Minibinder variants against macrophage migration inhibitory factor

The target was macrophage migration inhibitory factor.

Target sequence: MPCLYISTNVSLDGVDTDPIFSELTKAVSTIIGKPENYVMVILKGSVAISFEMNKTPAAYAEIVSMGGINSDVKKKLIATIGTILQSKLSVPRTRFFLKVYDTTAGRNYSKL

Starting binder sequence: MKLVVTAELEDGSKLVAYFDEDTNTVYVVFIDKDGEETIIGAATVKASEYVSYAEDWVLSFIVNYGYKALGEVEVIDEN

Modelled complex:
Amino acid sequence: MPCLYISTNVSLDGVDTDPIFSELTKAVSTIIGKPENYVMVILKGSVAISFEMNKTPAAYAEIVSMGGINSDVKKKLIATIGTILQSKLSVPRTRFFLKVYDTTAGRNYSKL
Amino acid sequence: MKLVVTAELEDGSKLVAYFDEDTNTVYVVFIDKDGEETIIGAATVKASEYVSYAEDWVLSFIVNYGYKALGEVEVIDEN
Repeated sequence: MPCLYISTNVSLDGVDTDPIFSELTKAVSTIIGKPENYVMVILKGSVAISFEMNKTPAAYAEIVSMGGINSDVKKKLIATIGTILQSKLSVPRTRFFLKVYDTTAGRNYSKL
Repeated sequence: MKLVVTAELEDGSKLVAYFDEDTNTVYVVFIDKDGEETIIGAATVKASEYVSYAEDWVLSFIVNYGYKALGEVEVIDEN
């Protein structure tokens, strides 16, 4: 089950989030190759974020997925999610970071 | 501070990431073809995850800033 968790300092007050959730769900489903009804999206606004020593619009996202992850998938996720957040929330592409967790084989967790 | 990640760019420049163990901070650095270094990102991370963060952050810079990578992002020192 893919889960996309997004934190942004942009306020969601007065924002219609239904199209944002719809576009994000479709993007994750298409790019990772899992049905839309398996995708969870969590969007959290008004989070305190500092990046480049300033608090202008920014976003940090995490995706957790068991399978469907490789370098090309990561590139597509960054590009597509970044475009959605820029279009819907005015977050600049250059102030968006995506972290991807692939849980298939414990990859990315080996140093304890 | 240690070098964690490198990405060679088509124009002879590089993106690299360093990890500072004293502050648990990943720095993303652009190195131009003349060898001049510019820090373009810095973030505190969990010490157990710094390699994964560095790799993904350099990849995000490549995609979001439109850099043209010569090959894949390389992890330098896992041990």

All structures and binding outcomes here were computed predictions, and none was measured experimentally.

The first variant carried S60V, at a serine in the binder's first helix that only grazed target I78, F96, F97 and L98. The edit was predicted to leave affinity about unchanged and was not kept. V60 packed against target I78 and F97, but binder L59 lost its contact with I78, possibly cancelling the gain.

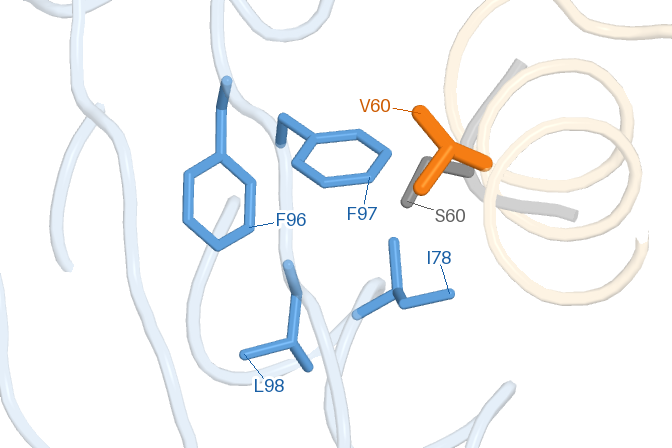
S60V, with the old side chain in gray, the new one in orange and target I78, F96, F97 and L98 in blue. These views use one predicted model apiece and draw its polar contacts as dashes; only those that persist from model to model count as bonds in the text.

S60N replaced the same loosely engaged serine. Its modelled effect was favorable, and it entered the parent sequence. N60 packed against target I78 and F97 and hydrogen bonded to the L98 backbone, a bond valine's side chain could not make and a plausible source of the advantage. Elsewhere, binder E55 gained a salt bridge to target K74, while binder E49, L59 and E72 lost contacts.

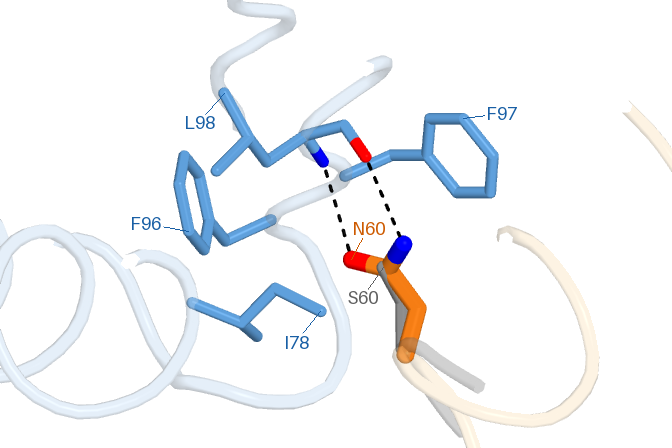
S60N beside target I78, F96, F97 and L98.

D56E lengthened an aspartate that formed salt bridges with target K74 and K99 and hydrogen bonded to the V100 backbone. This variant was predicted to bind far less tightly than the parent sequence. It could not be placed reliably on the target. Since the charge was unchanged, the site probably depended on aspartate's shorter reach.

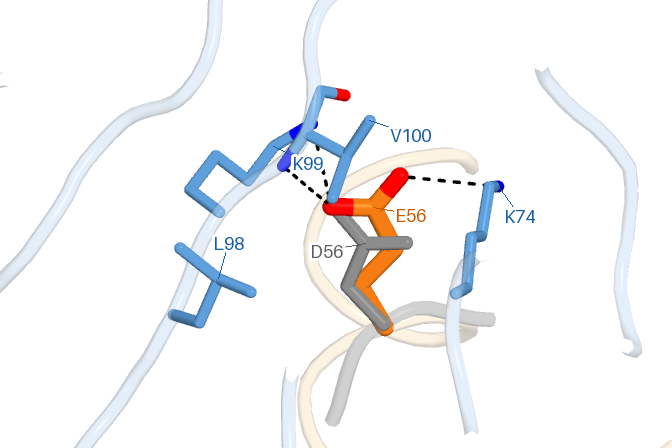
D56E beside target K74, L98, K99 and V100.

S52T, L59G and E72N came together. Binder S52 had hydrogen bonded to target K99, binder L59 had rested against target K75 and K74, and binder E72 had no stable partner. The set was predicted to reduce affinity. T52 kept the bond and N72 reached target S71 and K75, but G59 only brushed target I78. Losing leucine's packing to a helix-weakening glycine was a plausible cause, though no variant isolated it.

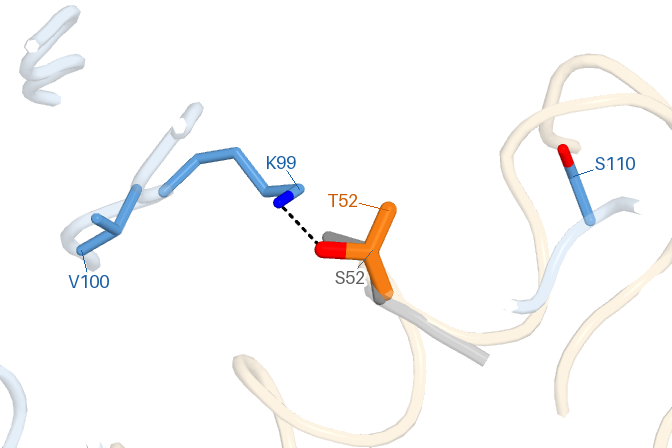
S52T beside target K99, V100 and S110.

D56S and Y65H replaced the aspartate bridging target K74 and K99 and a loop tyrosine lying against target T94. The pair compromised predicted affinity. H65 still met T94, whereas S56 retained only packing on K99, suggesting that the lost salt bridges and backbone bond mattered.

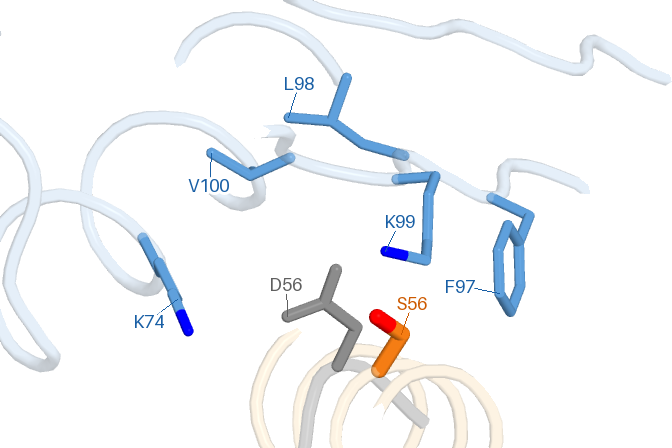
D56S beside target K74, F97, L98, K99 and V100.

N64H changed an asparagine at the helix end that touched target R93 and hydrogen bonded to the R93 and F96 backbones. The computed effect was strongly unfavorable. H64 kept those bonds and added packing on target I78, T94 and F96, so the contacts did not explain the loss.

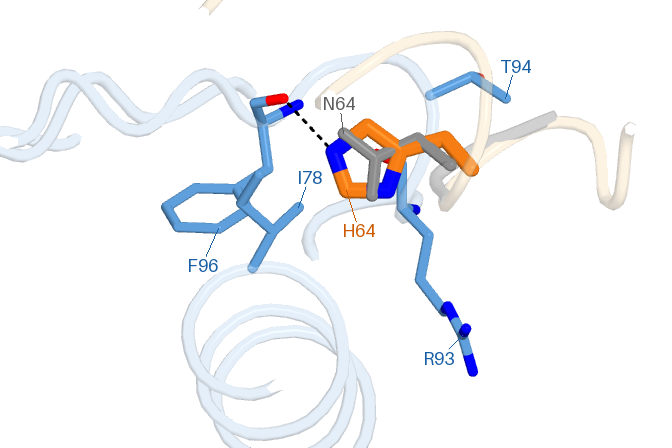
N64H beside target I78, R93, T94 and F96.

Y53W and Y65R replaced tyrosines that packed against target K99 and T94, respectively. The variant was predicted to bind more tightly and became the parent sequence. W53 spanned target F97 and K99, R65 stayed against T94, and binder N64 lost its bond to the target R93 backbone. The larger ring may have covered more nonpolar surface, but neither edit was tested alone.

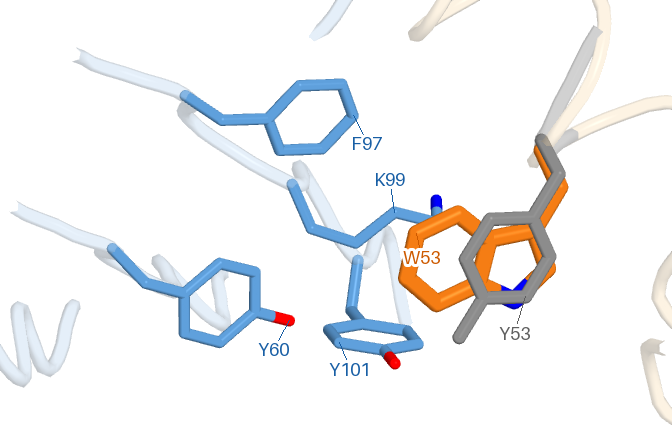
Y53W beside target Y60, F97, K99 and Y101.

W53E put an acid in place of that ring lying across target F97 and K99. Compared with the parent sequence, it was predicted to reduce affinity sharply. E53 formed a salt bridge with K99 but left F97, while binder S52 and D56 lost their polar links to K99. The new acid seemingly competed for an already engaged lysine at the cost of aromatic packing.

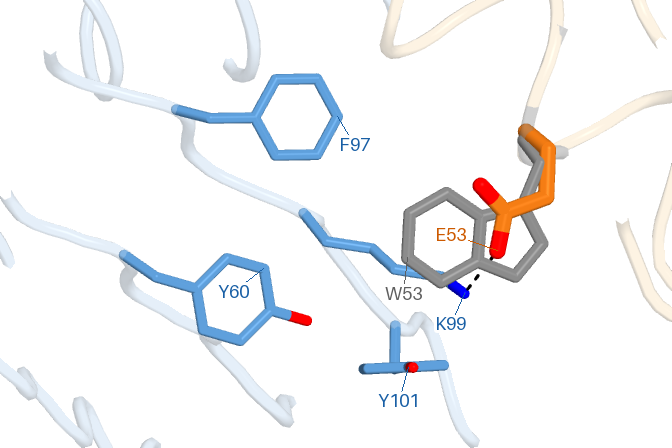
W53E beside target Y60, F97, K99 and Y101.

S52A, D56S and W57K altered the serine bonded to target K99, the aspartate between target K74 and K99, and a tryptophan resting on target F97. Together they severely compromised modelled affinity. K57 still touched F97 and S56 still bonded to the target V100 backbone, but the serine's hydrogen bond and the aspartate's salt bridges were gone. New salt bridges, from binder E49 to target K99 and binder R65 to target E52, apparently could not compensate.

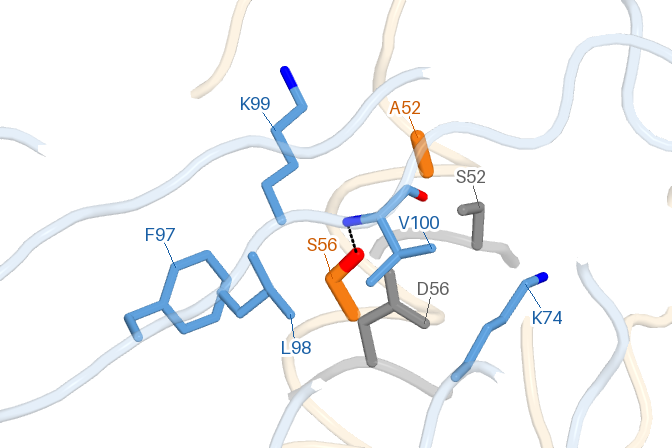
D56S and S52A beside target K74, F97, L98, K99 and V100.

S52E, W53F and D56N changed the helix residues gathered around target K99, which between them also reached target K74, F97 and V100. The combination was highly unfavorable in the prediction. Binder E52 found no lasting partner, F53 only skimmed F97 and K99, and N56 kept just the V100 backbone bond. Weaker packing and lost charge pairing may both have contributed.

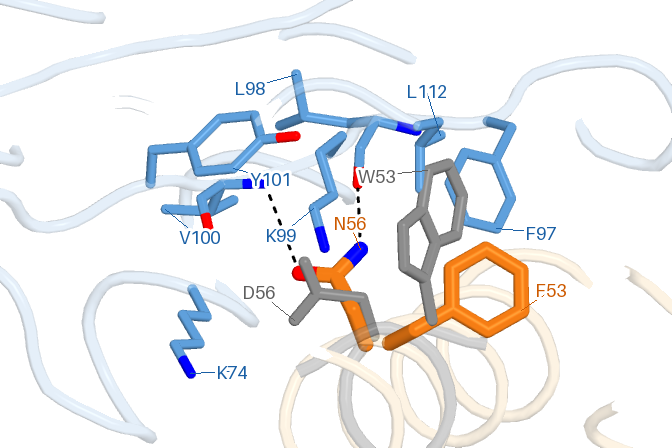
D56N and W53F beside target K74, F97, L98, K99, V100, Y101 and L112.

E55T, D56W and N60M replaced the acids paired with target K74 and K99 and the asparagine bonded to the target L98 backbone. The variant was expected to bind far less tightly than the parent sequence. No dependable binding arrangement emerged. A bulky ring at position 56 may not have fitted, though the other edits could have shared the blame.

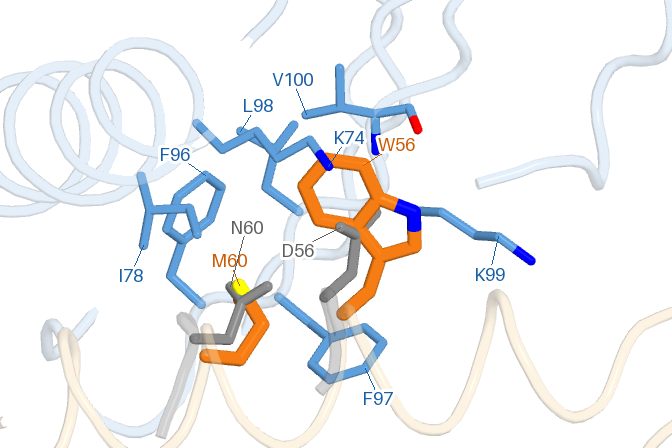
D56W and N60M beside target K74, I78, F96, F97, L98, K99 and V100.

E55A and R65P replaced a glutamate paired with target K74 and the loop arginine against target T94. They were predicted to reduce affinity greatly. Neither new residue held a contact, and binder D56 stopped packing against K74. The missing salt bridge, a loop constrained by proline, or both could have been responsible.

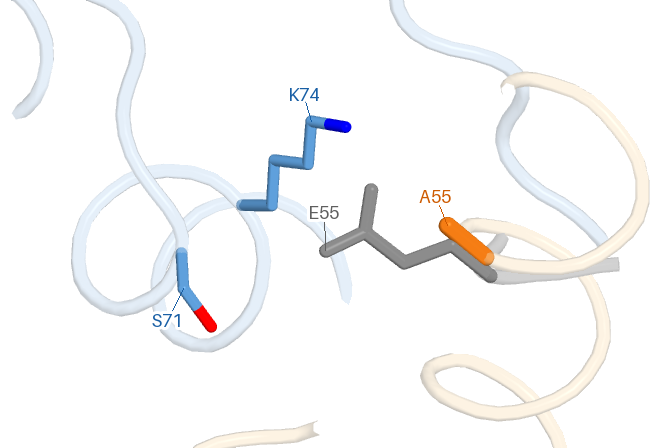
E55A beside target S71 and K74.

N64Q extended the asparagine that hydrogen bonded to target R93 and the F96 backbone. The edit weakened predicted affinity. Q64 kept the F96 bond and lay against target R93 and T94, but no longer bonded to R93. Taken with N64H, this suggested a site suited to a compact amide.

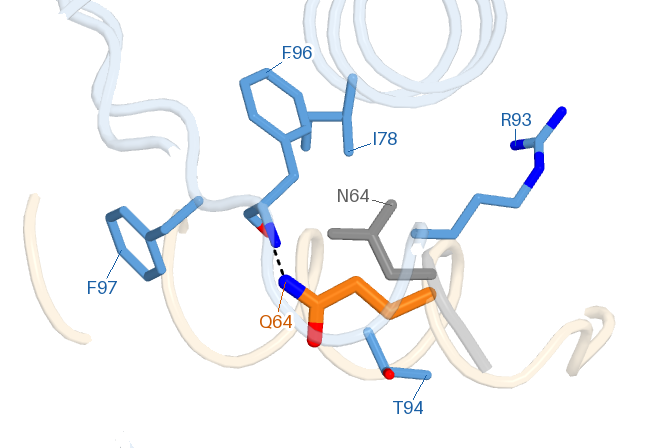
N64Q beside target I78, R93, T94, F96 and F97.

D56T and R65K changed the aspartate engaging target K74, K99 and V100 and the arginine on target T94. Their computed effect was very unfavorable, and the binder's placement was uncertain. Given the other results at position 56, losing aspartate seemed the likelier cause, although the edits were not separated.

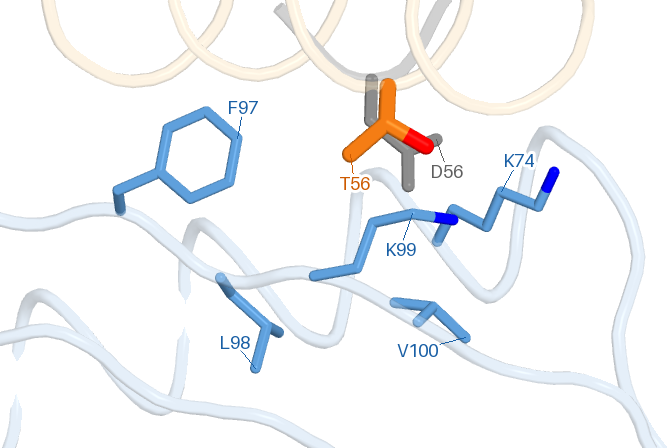
D56T beside target K74, F97, L98, K99 and V100.

W57M replaced the helix tryptophan lying against target F97. This variant was predicted to bind more tightly and became the parent sequence. M57 kept the F97 contact, and binder R65 gained a salt bridge to target E52 and a bond to the target T94 backbone, while binder N60 lost packing on target L98. The slimmer, flexible side chain may have let the nearby loop settle against the target.

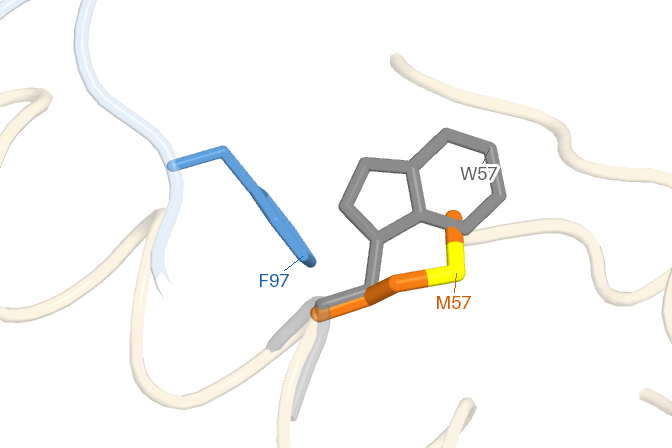
W57M beside target F97.

A54S, V58I and N60F came together. Binder A54 and V58 had no persistent target contacts, while N60 touched target I78 and F97 and bonded to the L98 backbone. The set was predicted to enhance affinity, and all three edits were kept. S54 and I58 remained unengaged. F60 gave up the backbone bond and packed against target F51, T94, F96 and F97, and binder V63 and N64 gained hydrogen bonds with target R93. Broad aromatic packing plausibly outweighed the lost bond, though N60F was never tested alone.

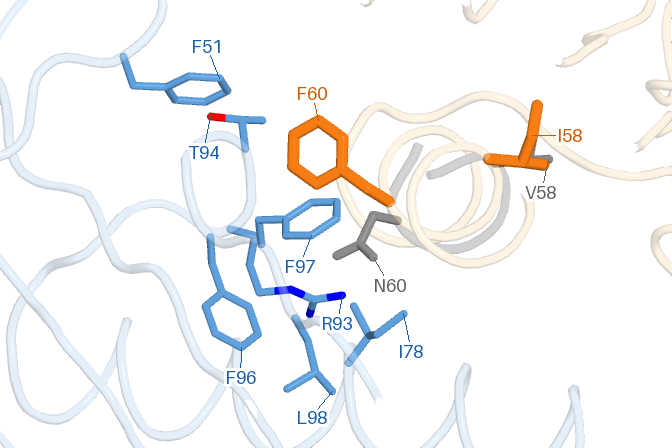
N60F and V58I with target F51, I78, R93, T94, F96, F97 and L98.

That variant was the best overall, with a confidently modelled interface and far better predicted binding than the start. It carried Y53W, A54S, W57M, V58I, S60F and Y65R.

Final binder sequence: MKLVVTAELEDGSKLVAYFDEDTNTVYVVFIDKDGEETIIGAATVKASEYVSWSEDMILFFIVNRGYKALGEVEVIDEN

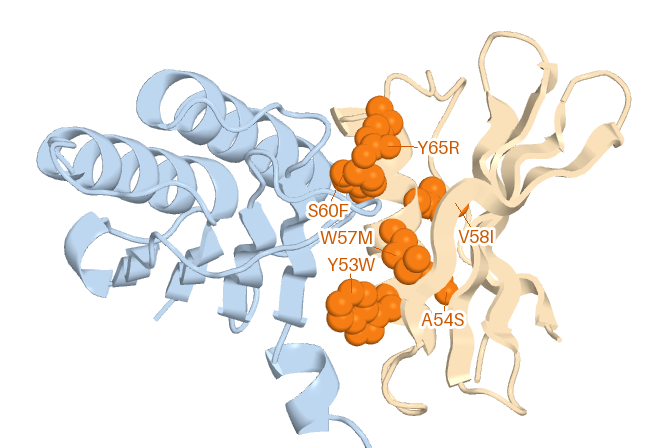
The final complex, with the target in pale blue, the binder in pale orange and side chains that differ from the start as orange spheres.

Overall, the predictions favored a helix that paired acids with the target's lysines and laid nonpolar side chains around target F97. Binder D56 appeared central, linking target K74, K99 and the V100 backbone, with support from binder S52 and E55. For packing, the preferred binder had tryptophan at 53, methionine at 57 and phenylalanine at 60, where a backbone-bonding asparagine also beat serine. Binder L59 and V63 covered the target helix around K75. Near the loop, the predictions favored a short amide at binder 64, bonding to target R93 and F96, and the best design used binder R65 to reach target E52 and T94.

The predictions disfavored every variant that replaced binder D56, even with glutamate, as well as an acid at 53 and histidine or glutamine at 64. Glycine at 59, proline at 65 and removal of the acid at 55 also looked worth avoiding, though each was seen only alongside other edits.